Q: Which surface of the target does the antibody cover?

A: The target is the DUF7264 domain-containing protein from Nocardioides, and the binder is an antibody Fv with a heavy chain (HC) and a light chain (LC). The antibody sits on a strand-rich face. The third HC loop runs beside target residues Ser2 to Ser6 and Glu12 to Asn17, reaching a greasy pocket that includes Phe24, Leu42 and Trp63. The LC covers Tyr13 and the stretch from Lys96 to His100. Structures and binding effects alike are computed here; none is measured.

Q: These are the sequences, with residues numbered straight along each chain.
Target: MSCSFSMGIDPEYVDLNLTTGADFTCTGELDQDFPAGSTLSLVFTTESPTSWAATITGPEAVWQVDKAAADTVPDGTGVRLVYVNGSTDQVWAAGKVRRHG
Starting antibody, HC and LC: VH: QVQLVQSGAEVKKPGSSVKVSCKASGGTFSNYVISWVRQAPGQGLEWMGGIDLSDGTTNYAQKFQGRVTITADESTSTAYMELSSLRSEDTAVYYCARTPSKGDMTIAPIDDYVPIWGQGTTVTVSS VL: QSALTQPASVSASPGQSITISCTGTSSDVRYFDYVSWYQQHPGKAPKLLIFDDDVRPSGVSHRFSGSKSGNTASLTISGLQAEDEADYYCSSEADNYREVFGTGTKVTVL

The predicted pose of the binder on its target:
């Protein structure tokens, strides 16, 4: 139910905790607005790539993912935080999914 | 930078209680977990419990359930661990440690996941 | 809550490599997850070497590496040095964010 976002320094690690049977919700915030045209996605290393795009409003990035989708991501799945804006395509952080329950 | 400073050594009688403090200085207090780990002389590390400062949630090792109480005071940036019904086997060094809250997602530099440890508090229970 | 099993001691000569094992106590592998490794010198608080099975903080020598397979995690120390003589503990998340430490391994540099 909680989310911690330490942006403004180059993040290195994503610690993503999913609870079986629960929706995934997270609000992250930069110290300034996202540039227009920005996307920020959680991209999973699966056979068929799956990504969860955040809804961006000003400096905020919000994830709201129904439990039906969240429950499909196995424990230990690799995850990357990918930022795209125009020709910019960057991996801001990488880590693993930890599944509980 | 951030330091955890614990209260001083204690000598206690069996059956009494001890309350160890852990004060954070030089940084933020909220949005972290304060964990308590003890180590009896010549023995290994033993996790006792912790408090998530973002929402006040506590978790205790089953061995200590009912005897340990972990609290925090945000106005003084201090966490407390109280252990009751002391016995001689509770003689140990008691450490606090600070780690990021383990909410649904944390995105941070790798080094932010490194615990910051207090200096330890020796509690001696003598009969 | 049972402690994770580690060998009591391991010794080797400078320059050699050693591996310390850490074994979960439950057949349900969900009770053996997110393994960390700590180094502890006498009279000091533990120092984190590895978290999340294989992630090394920037201030930790590349001589330390972690791995996990099934119910067993391993810490490897390559190029053993005198200052590596210490006690080493693994830990894992048991259930509901509870933590369990291993029994500890004393490393002696011959």
């Amino acid at each position: 139910m909680s989310c911690s976002f330490s942006m403004g320094i180059d993040p290195e690690y994503v610690d993503l905790n999913l609870t079986t049977g629960a929706d995934f919700t997270c609000t992250g915030e930069l110290d300034q607005d996202f540039p227009a045209g920005s996307t920020l996605s959680l991209v999973f290393t699966t056979e068929s790539p799956t990504s969860w795009a955040a809804t961006i409003t000003g400096p905020e990035a919000v994830w709201q993912v129904d439990k039906a989708a969240a429950d499909t991501v196995p424990d230990g799945t690799g995850v990357r935080l990918v930022y795209v804006n125009g020709s910019t395509d960057q991996v801001w952080a990488a880590g693993k999914v930890r599944r509980h329950g | 930078q951030v330091q955890l400073v614990q209260s001083g050594a204690e000598v206690k009688k069996p059956g009494s209680s001890v309350k160890v403090s852990c004060k954070a200085s030089g940084g933020t207090f909220s949005n972290y977990v304060i964990s308590w780990v003890r180590q009896a002389p010549g023995q290994g590390l033993e996790w006792m419990g912790g408090i998530d400062l973002s929402d006040g949630t506590t978790n205790y090792a089953q061995k200590f359930q009912g005897r340990v109480t972990i609290t925090a005071d945000e106005s003084t940036s201090t966490a407390y661990m109280e252990l009751s019904s002391l016995r001689s086997e509770d003689t140990a060094v008691y450490y606090c440690a600070r780690t990021p809250s383990k909410g649904d997602m944390t995105i941070a530099p790798i080094d932010d996941y490194v615990p910051i440890w207090g200096q330890g508090t020796t509690v001696t229970v003598s009969s | 809550q049972s402690a994770l099993t580690q060998p009591a001691s391991v010794s080797a000569s400078p320059g050699q490599s050693i591996t310390i094992s850490c074994t979960g106590t439950s057949s349900d592998v969900r009770y053996f997850d997110y393994v960390s490794w700590y180094q502890q010198h006498p009279g000091k608080a533990p120092k984190l070497l590895i978290f999340d099975d294989d992630v090394r903080p920037s201030g930790v020598s590349h001589r330390f590496s972690g791995s996990k397979s099934g119910n067993t995690a391993s810490l490897t120390i390559s190029g053993l040095q005198a200052e590596d003589e210490a006690d080493y503990y693994c830990s894992s998340e048991a259930d509901n964010y509870r933590e369990v430490f291993g029994t500890g391994t004393k490393v002696t540099v011959l």
This antibody is the first parent. Start with LC D52W. Asp52 hydrogen-bonds to and packs against target Tyr13, its backbone hydrogen-bonds to Lys96, and it forms a salt bridge with Arg98. Does the change give the target a stronger partner?

A: No, a much weaker one is predicted, and the parent stays. The model finds no reliable placement for this mutant, so there are no new contacts to read. A likely reason is bulk: Trp is far larger than Asp in a spot already close to Tyr13.

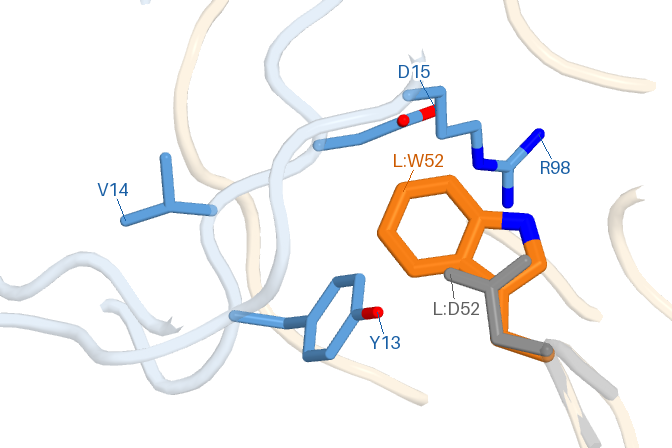
LC D52W laid onto the parent's pose, with the old side chain in gray, the new one in orange, and target Tyr13, Val14, Asp15 and Arg98 in blue. In every panel, a dashed line is a polar contact in that particular model; only those that persist from model to model count as bonds in the text.

Q: Next is HC M105A. Met105 fills the greasy pocket, touching Cys3, Val14, Leu16, Phe24, Cys26, Leu42 and Trp63, while its backbone pairs with Ser2 and Ser4. Does the mutant lose or gain affinity?

A: It is predicted to lose affinity, so the parent is unchanged. Ala105 packs only against Phe24, and the backbone pairing is no longer seen. The short side chain probably leaves much of the pocket unfilled.

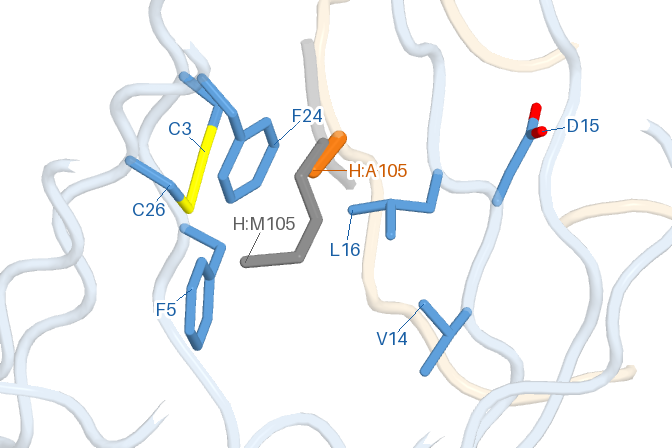
HC M105A beside target Cys3, Phe5, Val14, Asp15, Leu16, Phe24 and Cys26.

Q: Now HC Y113D. The Tyr113 side chain hydrogen-bonds to the backbone of target Tyr13 and packs against Tyr13 and Asp15. Is binding enhanced by this change?

A: No, the prediction is that it is severely diminished, and the parent remains. The mutant has no trustworthy modelled position. Asp lacks the aromatic ring and would bring a negative charge towards the target's own Asp15, which plausibly explains the loss.

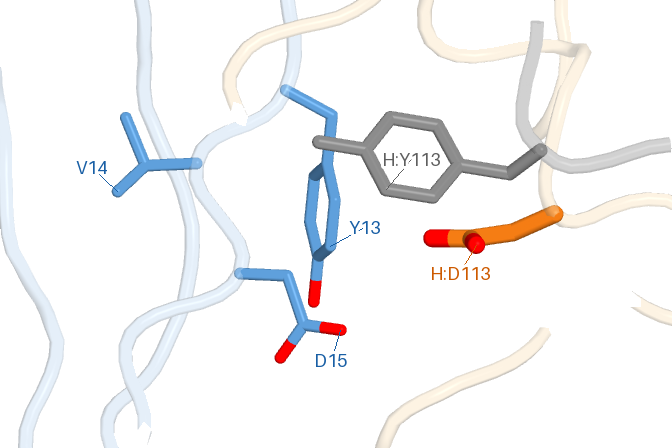
HC Y113D near target Tyr13, Val14 and Asp15.

Q: True or false: HC T106I changes binding very little? Thr106 pairs with target Asp15 through its backbone, and its side chain has no listed contact.

A: True, according to the prediction; the parent is kept. Ile106 makes the same backbone pairing with Asp15. Since the side chain is not seen touching the target in either version, swapping it may simply matter little here.

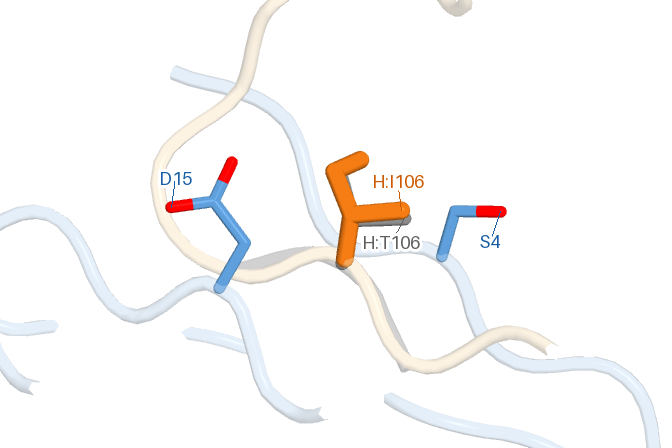
HC T106I with target Ser4 and Asp15.

Q: Consider LC E93Y. Glu93 lies at the margin of the interface, making only slight contact with target Arg98 and His100. Is the mutant a stronger partner than the parent?

A: No, a weaker one is expected, and the parent stands. Tyr93 has no lasting contact with the target. The change removes a negative charge near the positive Arg98, which may be what costs it.

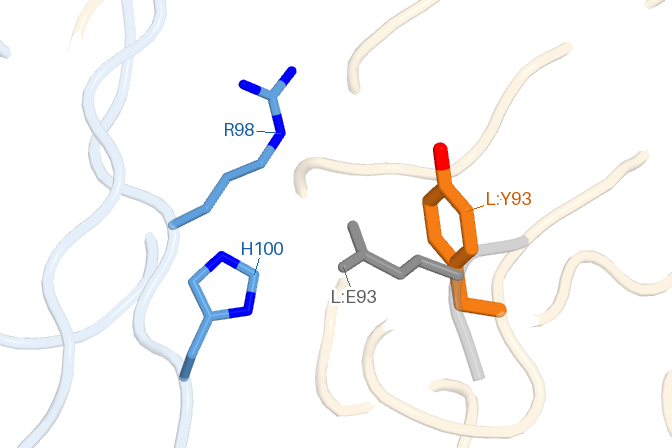
LC E93Y near target Arg98 and His100.

Q: What about HC D104G? Asp104 packs against target Met1 and Phe24, and its backbone pairs with Ser2 and Asn17. Does removing the side chain lose or gain affinity?

A: Neither, by the prediction, so the parent carries on. Gly104 keeps its backbone link to Asn17 but loses the one to Ser2 and the packing. Neighboring HC Gly103 gives up its own bond to Asn17. On the LC, Glu93 gains a hydrogen bond to His100, while Tyr97 trades His100 for Thr19. These gains and losses may roughly cancel.

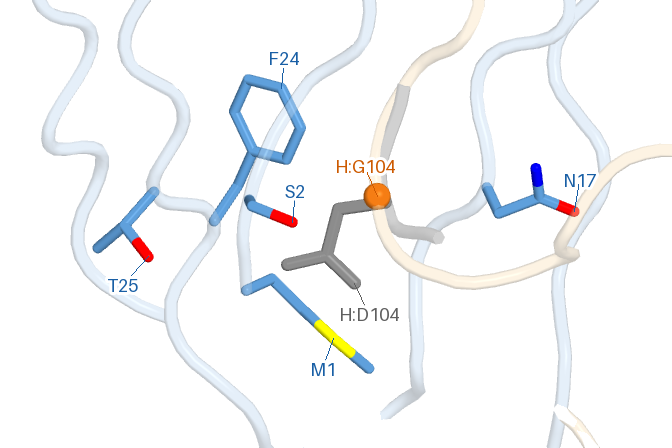
HC D104G with target Met1, Ser2, Asn17, Phe24 and Thr25.

Q: Back to HC position 106, this time with T106E. In the parent, Thr106 still meets Asp15 only through its backbone. Does Glu enhance binding?

A: No, binding is predicted to be diminished, and the parent is retained. Glu106 keeps the pairing with Asp15, but neighboring HC Met105 loses its backbone pairing with Ser2. Placing a negative charge in the neighborhood of the acidic Asp15 is a plausible cause.

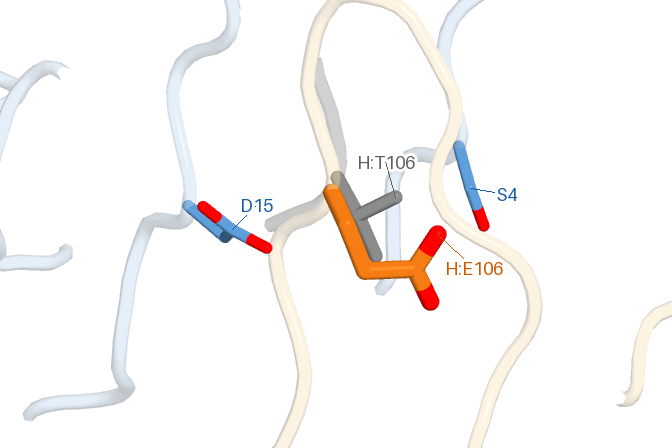
HC T106E with target Ser4 and Asp15.

Q: True or false: HC I107W leaves binding about where it was? Ile107 pairs through its backbone with target Ser4 and Ser6, and packs against Phe5, Pro11, Val14 and Leu81.

A: False; binding is predicted to deteriorate badly, and the parent stays in place. The model cannot settle on a position for the mutant. Trp is also greasy, so size is the likelier problem: the space that holds Ile may not admit so large a ring system.

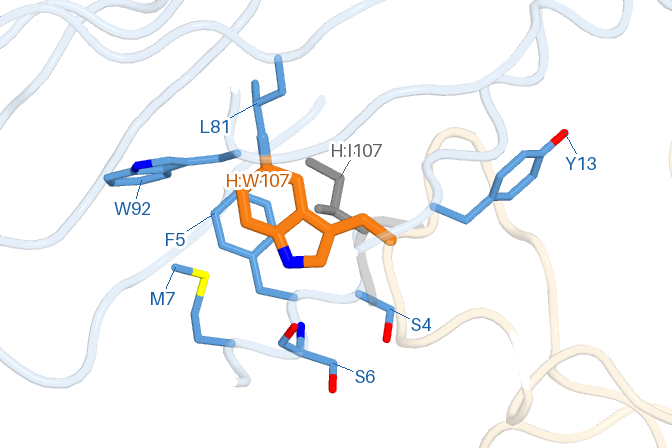
HC I107W with target Ser4, Phe5, Ser6, Met7, Tyr13, Leu81 and Trp92.

Q: On the LC, take Y34R. Tyr34 packs against target Arg98. Does Arg make a stronger partner, even with that positive neighbor?

A: Yes, a stronger one is predicted, and this mutant becomes the new parent. Arg34 forms a salt bridge with target Asp15, hydrogen-bonds to the backbone of Leu16 and Lys96, and still packs against Arg98. HC Lys102 no longer sits close to Arg98, though LC Tyr97 loses its hydrogen bond to His100. The new link between opposite charges probably helps most.

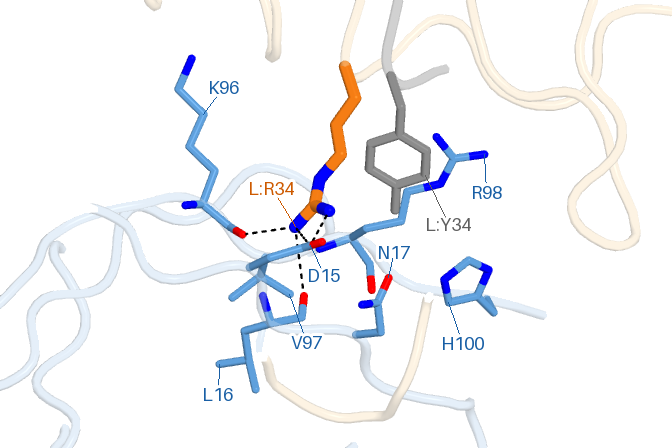
LC Y34R with target Asp15, Leu16, Asn17, Lys96, Val97, Arg98 and His100.

Q: With Arg34 in the parent, LC Glu93 now packs against target Arg98 and forms a salt bridge with it. Does E93R lose or gain affinity?

A: It is predicted to lose a great deal, so the Arg34 parent remains. Arg93 makes only a faint contact with Arg98. Elsewhere on the LC, Asp53 loses its salt bridge with Lys96, and Tyr97 no longer packs against His100. The change replaces attraction with repulsion between like charges, a likely cause.

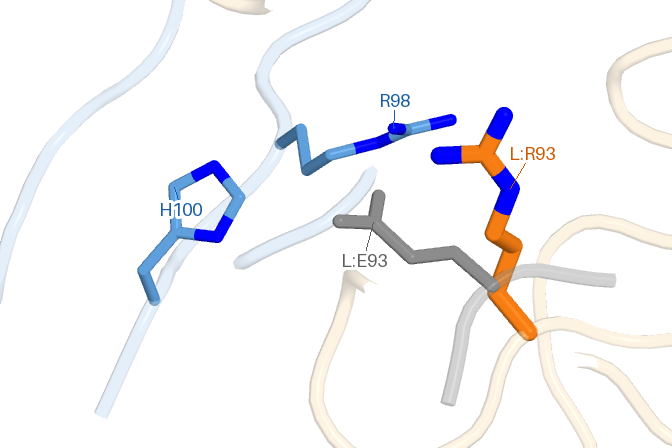
LC E93R near target Arg98 and His100.

Q: Is binding enhanced by HC P109S? Pro109 lightly touches target Ser6, Pro11 and Glu12.

A: No, it is expected to be diminished, and the parent does not change. Ser109 even gains a backbone hydrogen bond to Glu12, so the contacts alone don't explain the drop. One possibility is that the loop loses the stiffness that proline's ring provides.

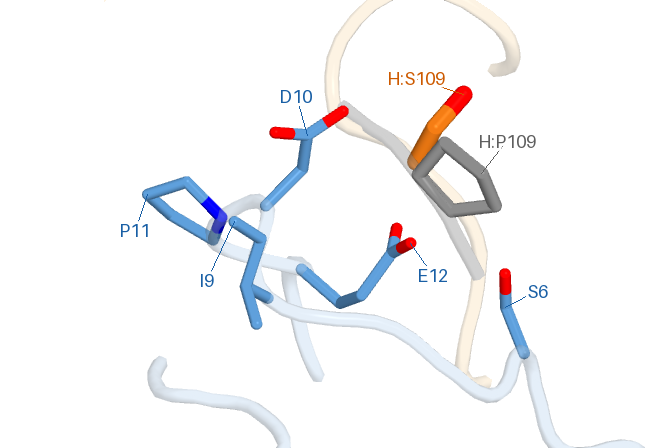
HC P109S with target Ser6, Ile9, Asp10, Pro11 and Glu12.

Q: True or false: HC G103D barely alters binding? Gly103 has no side chain and hydrogen-bonds to target Asn17 through its backbone.

A: False; the prediction is that binding deteriorates, and the parent holds. Asp103 keeps the bond to Asn17, adds hydrogen bonds to Ser2 and Ser4, and packs against Cys3. However, HC Met105 loses its backbone pairing with Ser2. The added side chain may disturb its neighbor more than its own contacts repay.

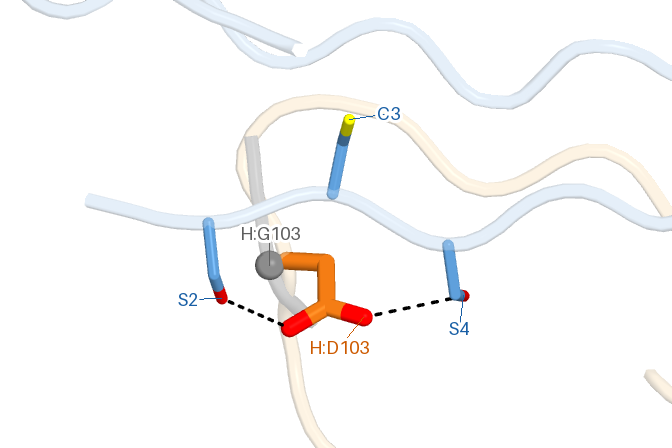
HC G103D with target Ser2, Cys3 and Ser4.

Q: Then HC I110Y. Ile110 packs against target Tyr13. Does a larger, aromatic residue give a stronger partner?

A: No, a far weaker one is predicted, and the parent is kept. Yet Tyr110 packs against both Glu12 and Tyr13, and LC Tyr97 regains a hydrogen bond to His100. The one listed loss is HC Ile107's packing against Leu81. That hardly accounts for so large a drop, though the extra bulk may strain the loop.

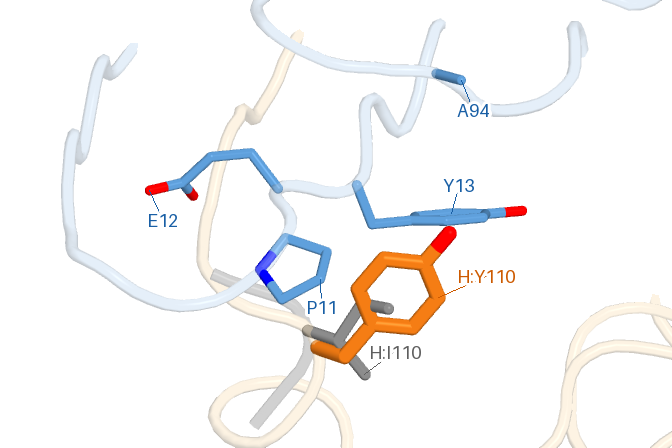
HC I110Y with target Pro11, Glu12, Tyr13 and Ala94.

Q: Does HC K102R lose or gain affinity? In this parent, Lys102 has no lasting contact with the target.

A: Neither loss nor gain is predicted, so the parent stays. Arg102 does pack against target Asp15 and form a salt bridge with it, but no advantage follows. Both residues carry a positive charge, and LC Arg34 already serves Asp15, so the extra contact may be partly redundant.

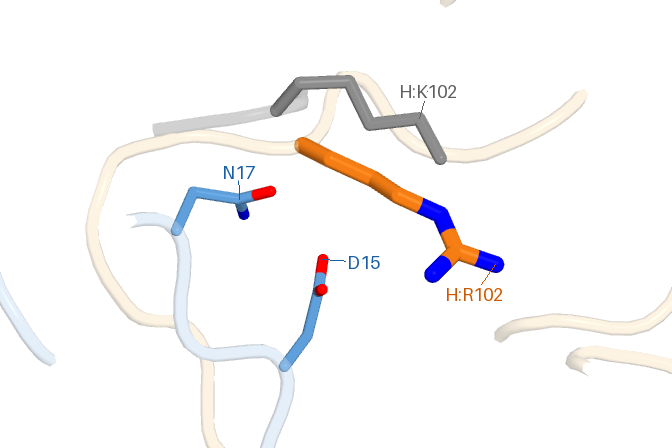
HC K102R with target Asp15 and Asn17.

Q: Return to HC Ile110, which packs against target Tyr13, and try I110E. Is binding enhanced?

A: No, it is predicted to be severely diminished; the parent is unchanged. Glu110 scarcely meets Tyr13, and HC Lys102 comes close to the like-charged Arg98. Exchanging a greasy side chain for a charged one beside Tyr13, and near the acidic Glu12, is a likely reason.

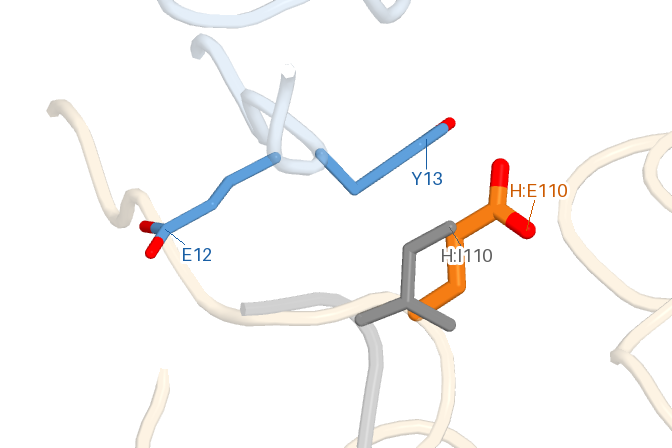
HC I110E with target Glu12 and Tyr13.

Q: True or false: LC D52G changes binding very little? Asp52 now hydrogen-bonds to target Tyr13, packs against Tyr13 and Lys96, and bonds to Lys96 through its backbone. Its salt bridge with Arg98 is no longer present.

A: False; binding is predicted to improve, and this mutant becomes the parent, carrying both Arg34 and Gly52. Gly52 only grazes Tyr13 and Lys96. HC Lys102 gains a salt bridge with Asp15, while HC Tyr113 loses its hydrogen bond to the backbone of Tyr13. The contacts don't clearly explain the gain, though a small residue may ease crowding here, in keeping with the poor result for Trp.

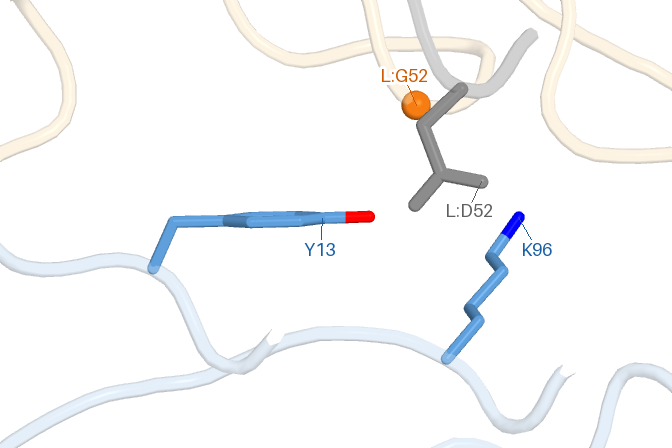
LC D52G with target Tyr13 and Lys96.

Q: Is LC D33E a stronger partner? Asp33 packs against target Arg98 and forms a salt bridge with it, but also lies near the like-charged Asp75.

A: No, an equivalent one is predicted, and the parent continues. Glu33 stays near Asp75 and packs against Gly76, without the salt bridge to Arg98. HC Tyr113 and LC Arg34 gain hydrogen bonds to the backbones of Tyr13 and Leu16, respectively, while LC Ala94 loses a backbone bond to Arg98. The charge is unchanged, and the shifts in contact may offset one another.

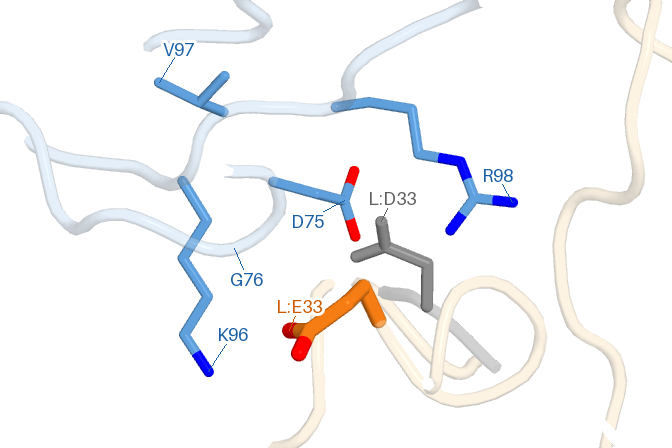
LC D33E with target Asp75, Gly76, Lys96, Val97 and Arg98.

Q: Now HC T106Y, on the parent with Arg34 and Gly52. Thr106 still pairs with target Asp15 through its backbone. Does Tyr lose or gain affinity?

A: It is predicted to gain affinity, and the mutant becomes the parent. Tyr106 keeps the same backbone pairing, with no listed side-chain contact. Around it, HC Lys102 packs against Asp15, HC Pro109 packs against Asp10, and HC Tyr113 regains its bond to the backbone of Tyr13. LC Asp33 and Ala94 each lose a contact with Arg98. Tyr may help indirectly by supporting the loop, but the contacts can't settle that.

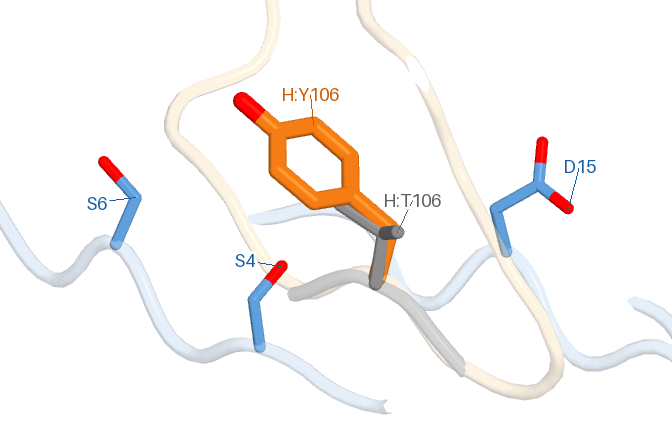
HC T106Y with target Ser4, Ser6 and Asp15.

Q: Which design is best overall, and what does it contain?

A: It is this last mutant, combining LC Y34R, LC D52G and HC T106Y. It is predicted to bind far better than the starting antibody.
Final antibody, HC and LC: VH: QVQLVQSGAEVKKPGSSVKVSCKASGGTFSNYVISWVRQAPGQGLEWMGGIDLSDGTTNYAQKFQGRVTITADESTSTAYMELSSLRSEDTAVYYCARTPSKGDMYIAPIDDYVPIWGQGTTVTVSS VL: QSALTQPASVSASPGQSITISCTGTSSDVRYFDRVSWYQQHPGKAPKLLIFGDDVRPSGVSHRFSGSKSGNTASLTISGLQAEDEADYYCSSEADNYREVFGTGTKVTVL

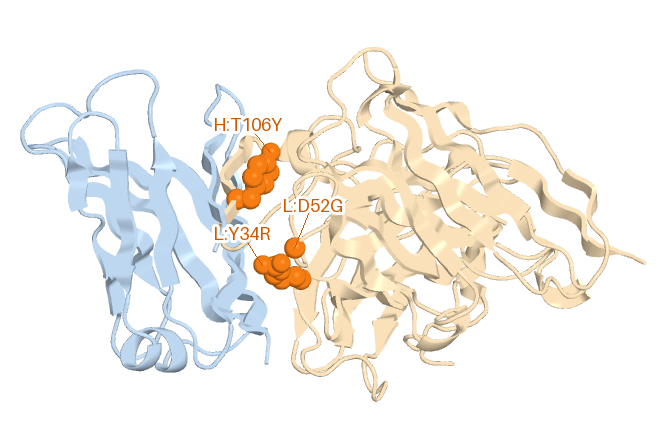
The whole final complex, with the target in pale blue, the binder in pale orange, and the side chains that differ from the start as orange spheres.

Q: What does this target want from a binder?

A: The predictions favor a third HC loop that pairs its backbone with the target and fills the greasy pocket. Position 105 needs a long, greasy side chain such as Met; Ala is too short. Positions 107 and 110 favor Ile: Trp fails at 107, and both Tyr and Glu fail at 110. Position 113 favors Tyr over Asp, and Pro at 109 and Gly at 103 are best left alone. Position 106 tolerates Ile, does best with Tyr and suffers with Glu, although Tyr was tried on a later parent and its benefit isn't explained by direct contact. Positions 102 and 104 are more forgiving, accepting Arg and Gly respectively.

On the LC, Arg at 34 suits the acidic Asp15, and an acidic residue at 93 suits Arg98, where Tyr is worse and Arg much worse. Position 33 accepts either Asp or Glu. Position 52 favors Gly and rejects Trp, so small size seems to matter more there than the contacts Asp makes. Above all, avoid negative charge near Asp15, positive charge at LC 93 facing Arg98, and bulk where the fit is tight. An added contact is no guarantee either: HC G103D and P109S both gain hydrogen bonds, yet are predicted to bind less well.